Client: The target is toxin YoeB from Candidatus Uhrbacteria bacterium: MPPEILRITEKKHIIPYLEARQLMQQYEKVKAQLLSGDTFRTSFKELNPQNSGIWSFRINKQFRAHSIFNGNTLRVYKIDNHQ

The starting nanobody, numbered sequentially like the target: QVQLQESGGGLVQPGGSLRLSCAASGSVSRILAMGWYRQAPGKQREQVATITSGGSINYADSVKGRFTISRDNAKNTVYLQMNSLKPEDTAVYYCNAVIRVDGYILERSWGQGTQVTVSS

The two are predicted to dock like this:
Amino acid sequence: MPPEILRITEKKHIIPYLEARQLMQQYEKVKAQLLSGDTFRTSFKELNPQNSGIWSFRINKQFRAHSIFNGNTLRVYKIDNHQ
Amino acid sequence: QVQLQESGGGLVQPGGSLRLSCAASGSVSRILAMGWYRQAPGKQREQVATITSGGSINYADSVKGRFTISRDNAKNTVYLQMNSLKPEDTAVYYCNAVIRVDGYILERSWGQGTQVTVSS
């Protein structure tokens, strides 16, 4: 089971990447859903291989965020174009 | 800052009902979601019910059909109607808000909790 998420933060380049692609409104909505415990609508899951420590959640049909835990902080370090 | 004030907890018999309230004050424009979590002795805190500013609702499976979350936007207040209460629902119930801090960062803010005890 993952740690309880109490806070979501981003590496420095993430917000500029999302702004350039007009994804910020969708991203904030999804972060709020994830922090509200909705792991299903956000497709929050650990990526293969088993125990990778890398967790993804869906921003929309095309983009996903990749993240890692530091305690109860989920830190987004990469935005993946789902292709 | 956002302040959260819970009320409505108490002692109730199995099969009974309670209604919890949580009023938010302060920087309420920063609130993106509100809801309820609970913690029983010796257990981890768990999500019970949440509602986002856009109206999306999420319930824990253990409370679906028995508990209802609702919101009064004018009062910045969320409610949890708890029906068909069971001893397993005994816990401290915490109000929670998801708030925007520091530009893009989202985090949770917590109330002090209100005790709900279901026993015969």

Consultant: Every structure and binding outcome here comes from computation, not from experiment.

Client: I need a binder at least as good as the starting design. Does L32M clear that bar?

Consultant: No, it is predicted to fall short. Leu32, in CDR1, rests against the target's helical Glu28 and Ala32, whereas methionine only grazes Ala32. A branched side chain probably fits better.

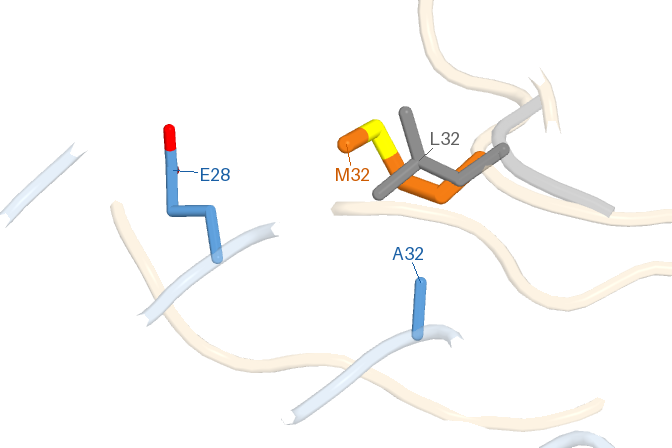
L32M beside target Glu28 and Ala32, with the old side chain gray, the new one orange and target residues blue. Only one of the repeated predictions is pictured each time, with dashes for its possible hydrogen bonds; only those that persist from model to model count as bonds in the text.

Client: Does S53N leave the target bound more firmly?

Consultant: Yes, more firmly in the model. Neither serine nor asparagine at this CDR2 position touches the target steadily, so contacts don't explain the gain. This variant becomes the reference, the best design so far, on which further changes build.

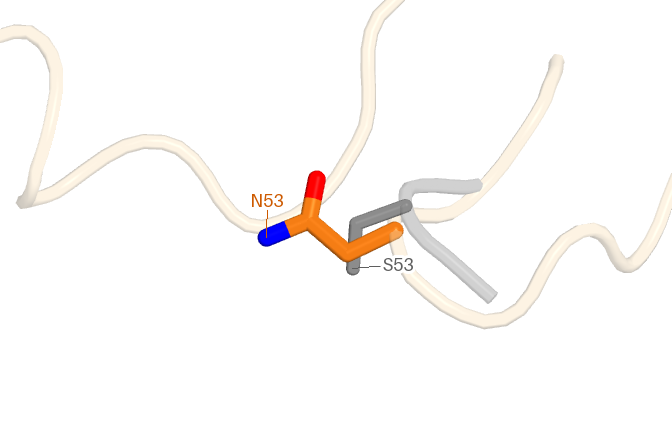
S53N, with no target residue near enough to draw.

Client: Summarise what N58K+V98T+I105W does to binding.

Consultant: Predicted binding is greatly reduced, with no reliable placement on the target. In the reference, CDR2's Asn58 touches target Asp38, while in CDR3 Val98 meets target Ala32 and Leu35, and Ile105 meets Arg7 and Thr9. Polar threonine or bulky tryptophan may fit poorly, but no single change can be blamed.

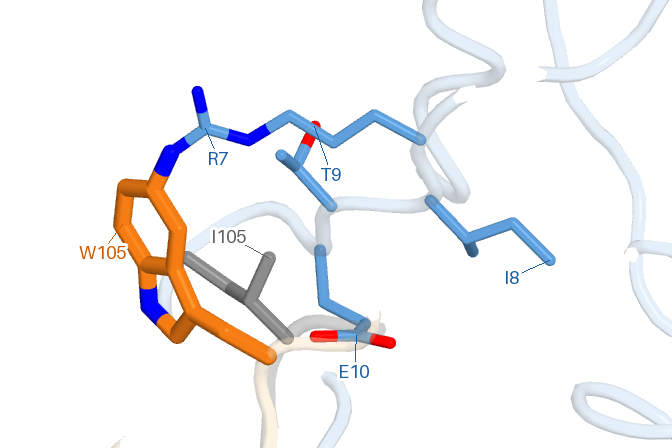
I105W beside target Arg7, Ile8, Thr9 and Glu10.

Client: Is S56D+Y104W+R108L expected to increase affinity?

Consultant: Yes, an increase is expected, making this the new reference. In CDR3, Trp104 gives up tyrosine's hydrogen bond to target Glu19, keeps Ile15, Met24 and the backbone bond to Lys31, and adds packing against Glu28. Leu108 loses arginine's salt bridge to target Glu4 and its hydrogen bonds to the Ile5 and Leu35 backbone, but still pairs with Leu6 backbone to backbone and touches Leu6 and Leu35. In CDR2, positions 56 and 57 lose their hydrogen bonds to target Arg41. Better nonpolar packing may outweigh these losses, though this round cannot apportion credit.

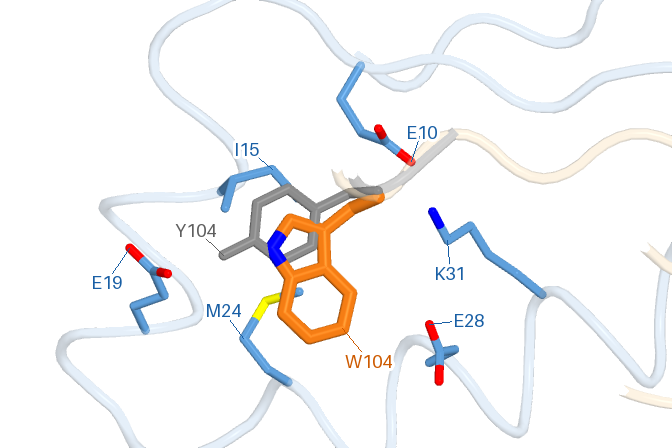
Y104W among target Ile15, Glu19, Met24, Glu28 and Lys31.

Client: Does E107F at least match the reference?

Consultant: No, it is predicted to fall far short. CDR3's Glu107 lies against target Arg7, while phenylalanine merely brushes Leu6, Arg7 and Leu35. A negative charge likely suits that arginine better than a ring does.

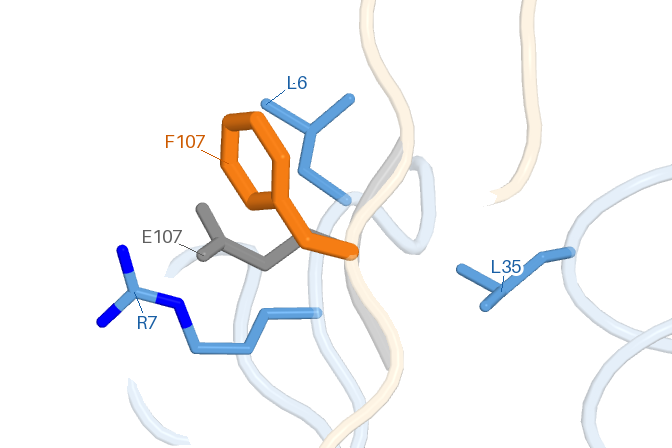
E107F near target Leu6, Arg7 and Leu35.

Client: I'm curious whether T52A tightens the hold on the target.

Consultant: Yes, the modelled hold is firmer. CDR2 position 52 has no lasting target contact before or after, so the cause is unclear. Ala52 joins the reference.

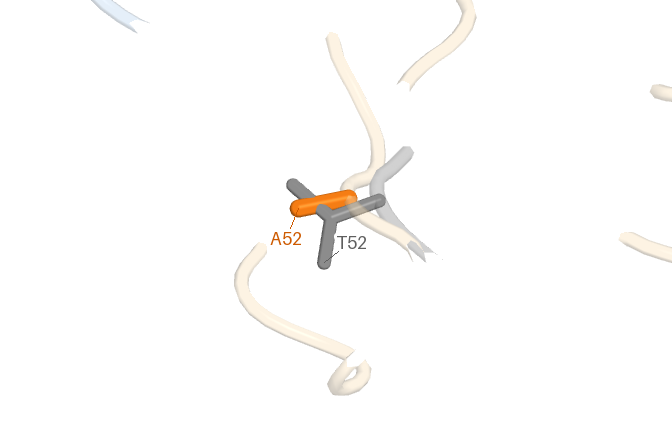
T52A, with no target residue within drawing range.

Client: What is the binding consequence of W104F?

Consultant: Predicted binding is essentially unaltered. Phenylalanine loses the contact with target Glu28 but keeps Ile15, Met24 and the backbone bond to Lys31. A smaller aromatic ring seems sufficient for this hydrophobic patch. The reference retains Trp104.

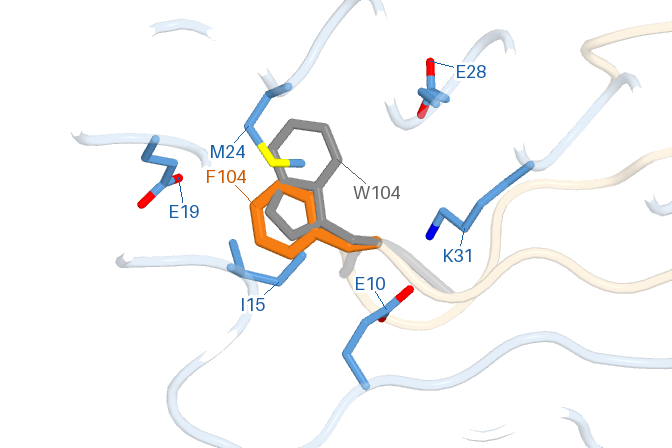
W104F among target Ile15, Met24, Glu28 and Lys31.

Client: Should we expect L32H to raise affinity?

Consultant: No, a large decrease is expected. Histidine touches target Glu28 just as leucine does, but elsewhere the framework's Arg45 loses its salt bridge with target Glu4. The ring may nudge the whole binder out of position.

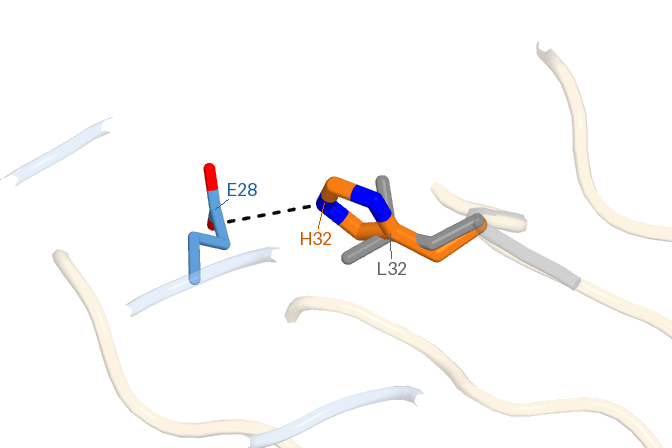
L32H next to target Glu28.

Client: Is L32F at least as good as the reference?

Consultant: No, it is far behind in the prediction. The contact with target Glu28 persists, so contacts alone don't explain the drop. With methionine and histidine also losing, leucine's shape seems to matter more than simple hydrophobicity.

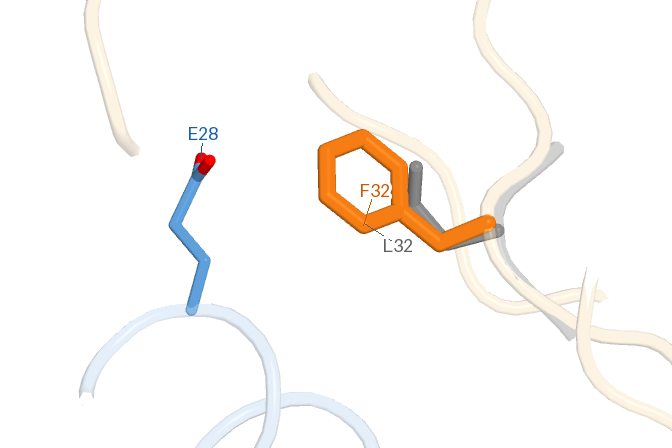
L32F next to target Glu28.

Client: Is the target held more firmly with R100Q+E107Y+L108F?

Consultant: No, far less firmly in the model, which finds no dependable binding arrangement. In the reference, CDR3's Arg100 forms a salt bridge with target Glu28, Glu107 now forms one with target Arg7, and Leu108 sits against target Leu6 and Leu35. Removing both charges and adding rings could each hurt, but their effects can't be separated here.

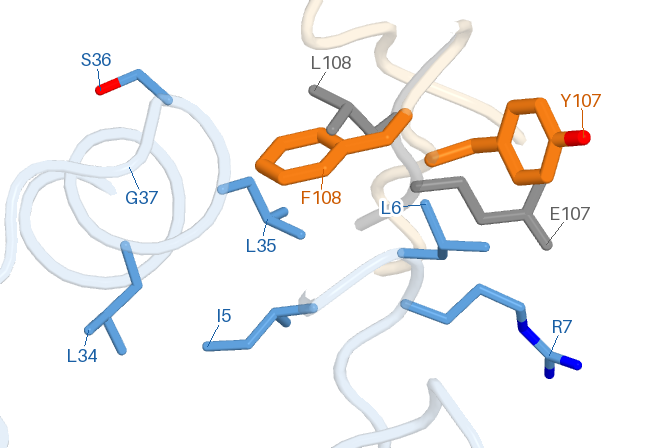
L108F+E107Y near target Leu6, Arg7 and Leu35.

Client: Sum up the effect of L108R.

Consultant: Predicted binding is sharply reduced. Arginine regains its salt bridge with target Glu4 and its bonds to the Ile5 and Leu35 backbone, and binder Thr50 picks up target Ser36. However, packing against target Leu6 disappears, as does the hydrogen bond from framework Trp110 to Glu4. This reversal suggests that leucine contributed to the earlier combined gain, and that a nonpolar fit here outweighs extra polar bonds.

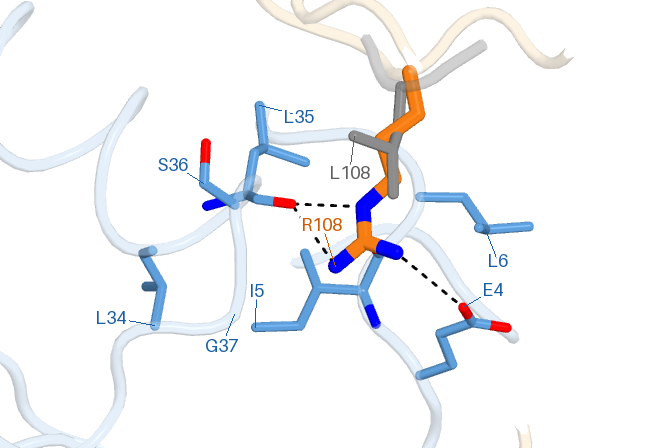
L108R among target Glu4, Ile5, Leu6 and Leu35.

Client: Is an affinity gain expected from R100S?

Consultant: No, a steep decrease is expected, and the binder's position becomes uncertain. Serine is short and neutral, so it cannot replace arginine's salt bridge to target Glu28. As this change comes alone, it points to that charge pair as an anchor.

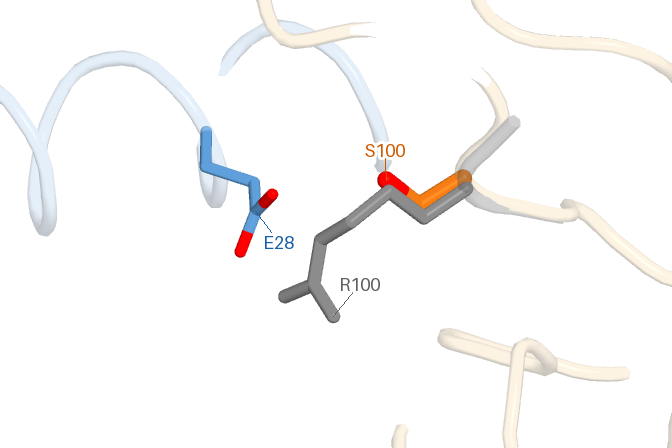
R100S near target Glu28, with the variant overlaid on the reference's pose.

Client: Does L108M meet the bar set by the reference?

Consultant: No, it is computed to miss by a wide margin. Methionine keeps leucine's contacts with target Leu6 and Leu35, but the surroundings shift. Framework Tyr37 lets go of target Ser36, and Trp110 of target Glu4, while binder Gln47 and Thr50 take up Ser36, and Leu32 reaches target Ala32. Like arginine, methionine is long and flexible, and may seat the binder less well than branched leucine.

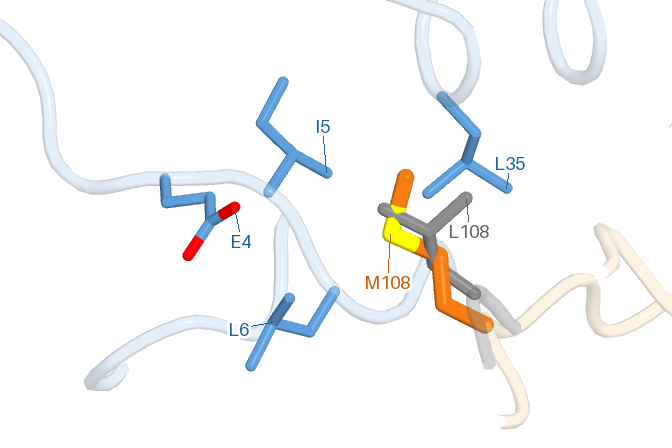
L108M beside target Glu4, Ile5, Leu6 and Leu35.

Client: Would V98F give a firmer grip?

Consultant: No, the predicted grip is much weaker, with no trustworthy docking position. Val98 nestles against Ala32 and Leu35 on the target's helix, where a phenyl ring probably lacks room.

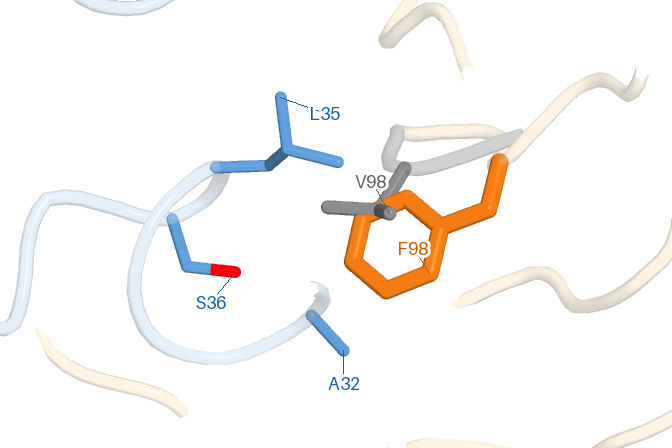
V98F facing target Ala32, Leu35 and Ser36.

Client: Summarise how R100A+W104D+L108R affects binding.

Consultant: Computed binding is heavily reduced, and no convincing complex emerges. Alanine cannot bridge to target Glu28, aspartate brings a charge to the patch of target Ile15 and Met24, and arginine at 108 has already fared badly alone. Aspartate's own share is unknown.

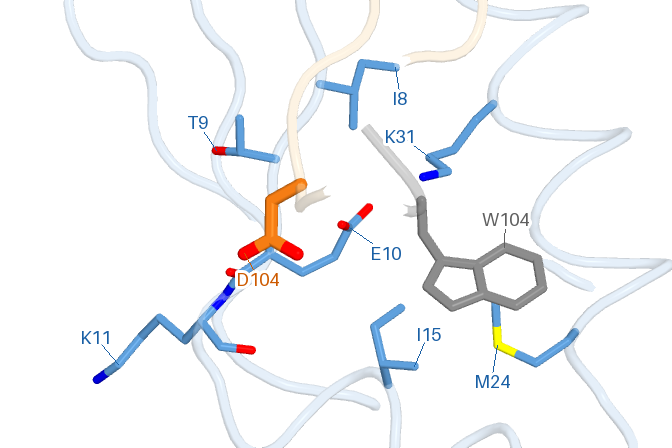
W104D near target Ile15, Met24 and Lys31, with the variant superimposed on the reference's pose.

Client: Is R100F+L106Y+L108T expected to improve affinity?

Consultant: No, a large decrease is expected, without a well-defined binding mode. In the reference, CDR3's Leu106 pairs its backbone with the target's strand at Ile8, while its side chain meets helical Glu28, Lys31, Ala32 and Leu35. Tyrosine may crowd that space, and threonine at 108 offers less nonpolar surface, but losing Arg100 might be enough by itself.

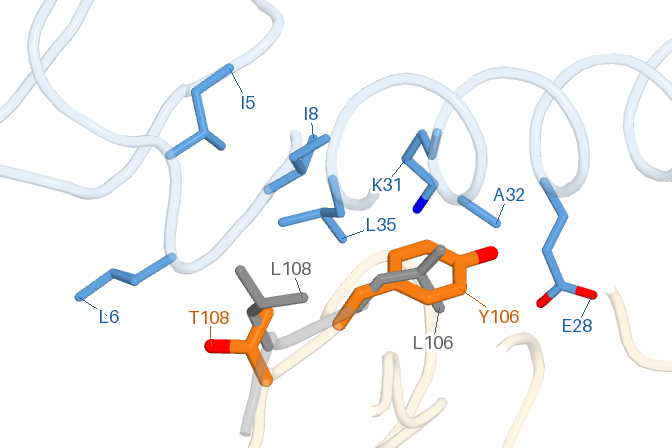
L106Y+L108T near target Leu6, Ile8, Lys31, Ala32 and Leu35, with the variant placed on the reference's pose.

Client: Does I105M measure up to the reference?

Consultant: No, it is predicted to fall short. Both side chains lie across Arg7 and Thr9 on the target's strand, so the contacts offer no explanation. Isoleucine's branching near the backbone may better support an extended CDR3.

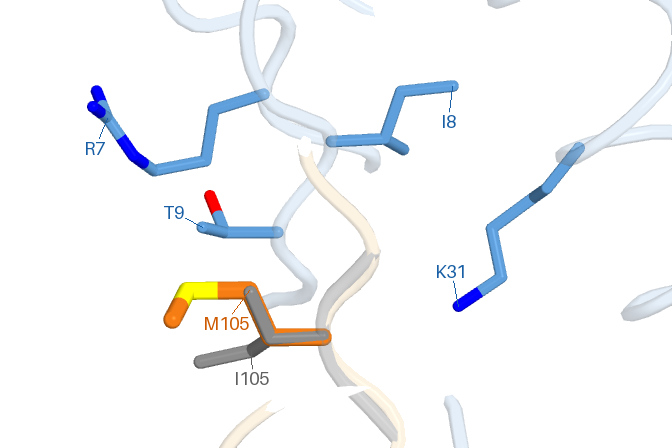
I105M beside target Arg7, Ile8, Thr9 and Lys31.

Client: Which design comes out best overall?

Consultant: The one carrying T52A+S53N+S56D+Y104W+R108L. It is predicted to bind far better than the starting nanobody, with a confidently modelled interface.

Its sequence is: QVQLQESGGGLVQPGGSLRLSCAASGSVSRILAMGWYRQAPGKQREQVATIANGGDINYADSVKGRFTISRDNAKNTVYLQMNSLKPEDTAVYYCNAVIRVDGWILELSWGQGTQVTVSS

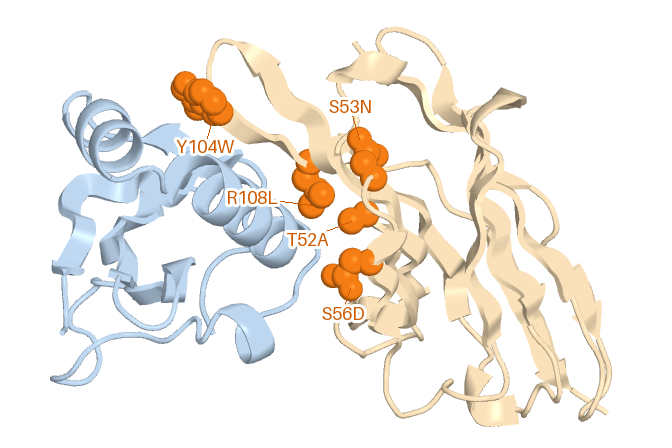
The final complex, with the target pale blue, the binder pale orange and side chains that differ from the start as orange spheres.

Client: What does this target want from a binder?

Consultant: The predictions favor a CDR3 that runs along the target's strand, with the backbones of Leu106 and Leu108 bonded to target Ile8 and Leu6. Branched nonpolar side chains suit this surface: Val98, Leu106 and Leu108 against the helix around target Leu35, Ile105 over the strand, and CDR1's Leu32 against target Glu28. Position 104 takes an aromatic ring, with tryptophan and phenylalanine about equal over target Ile15 and Met24.

They also favor complementary charges, above all binder Arg100 with target Glu28 and binder Glu107 with target Arg7. In the final model, binder Asp56 also bridges to target Arg41, framework Arg45 and Trp110 engage target Glu4, and Tyr37 holds target Ser36, though none of these is tested alone. Ala52 and Asn53 help without steady contact.

The predictions argue against removing the charge at binder position 100, placing rings at 32, 98 or 107, using methionine at 32, 105 or 108, and returning to arginine at 108, despite its extra polar bonds.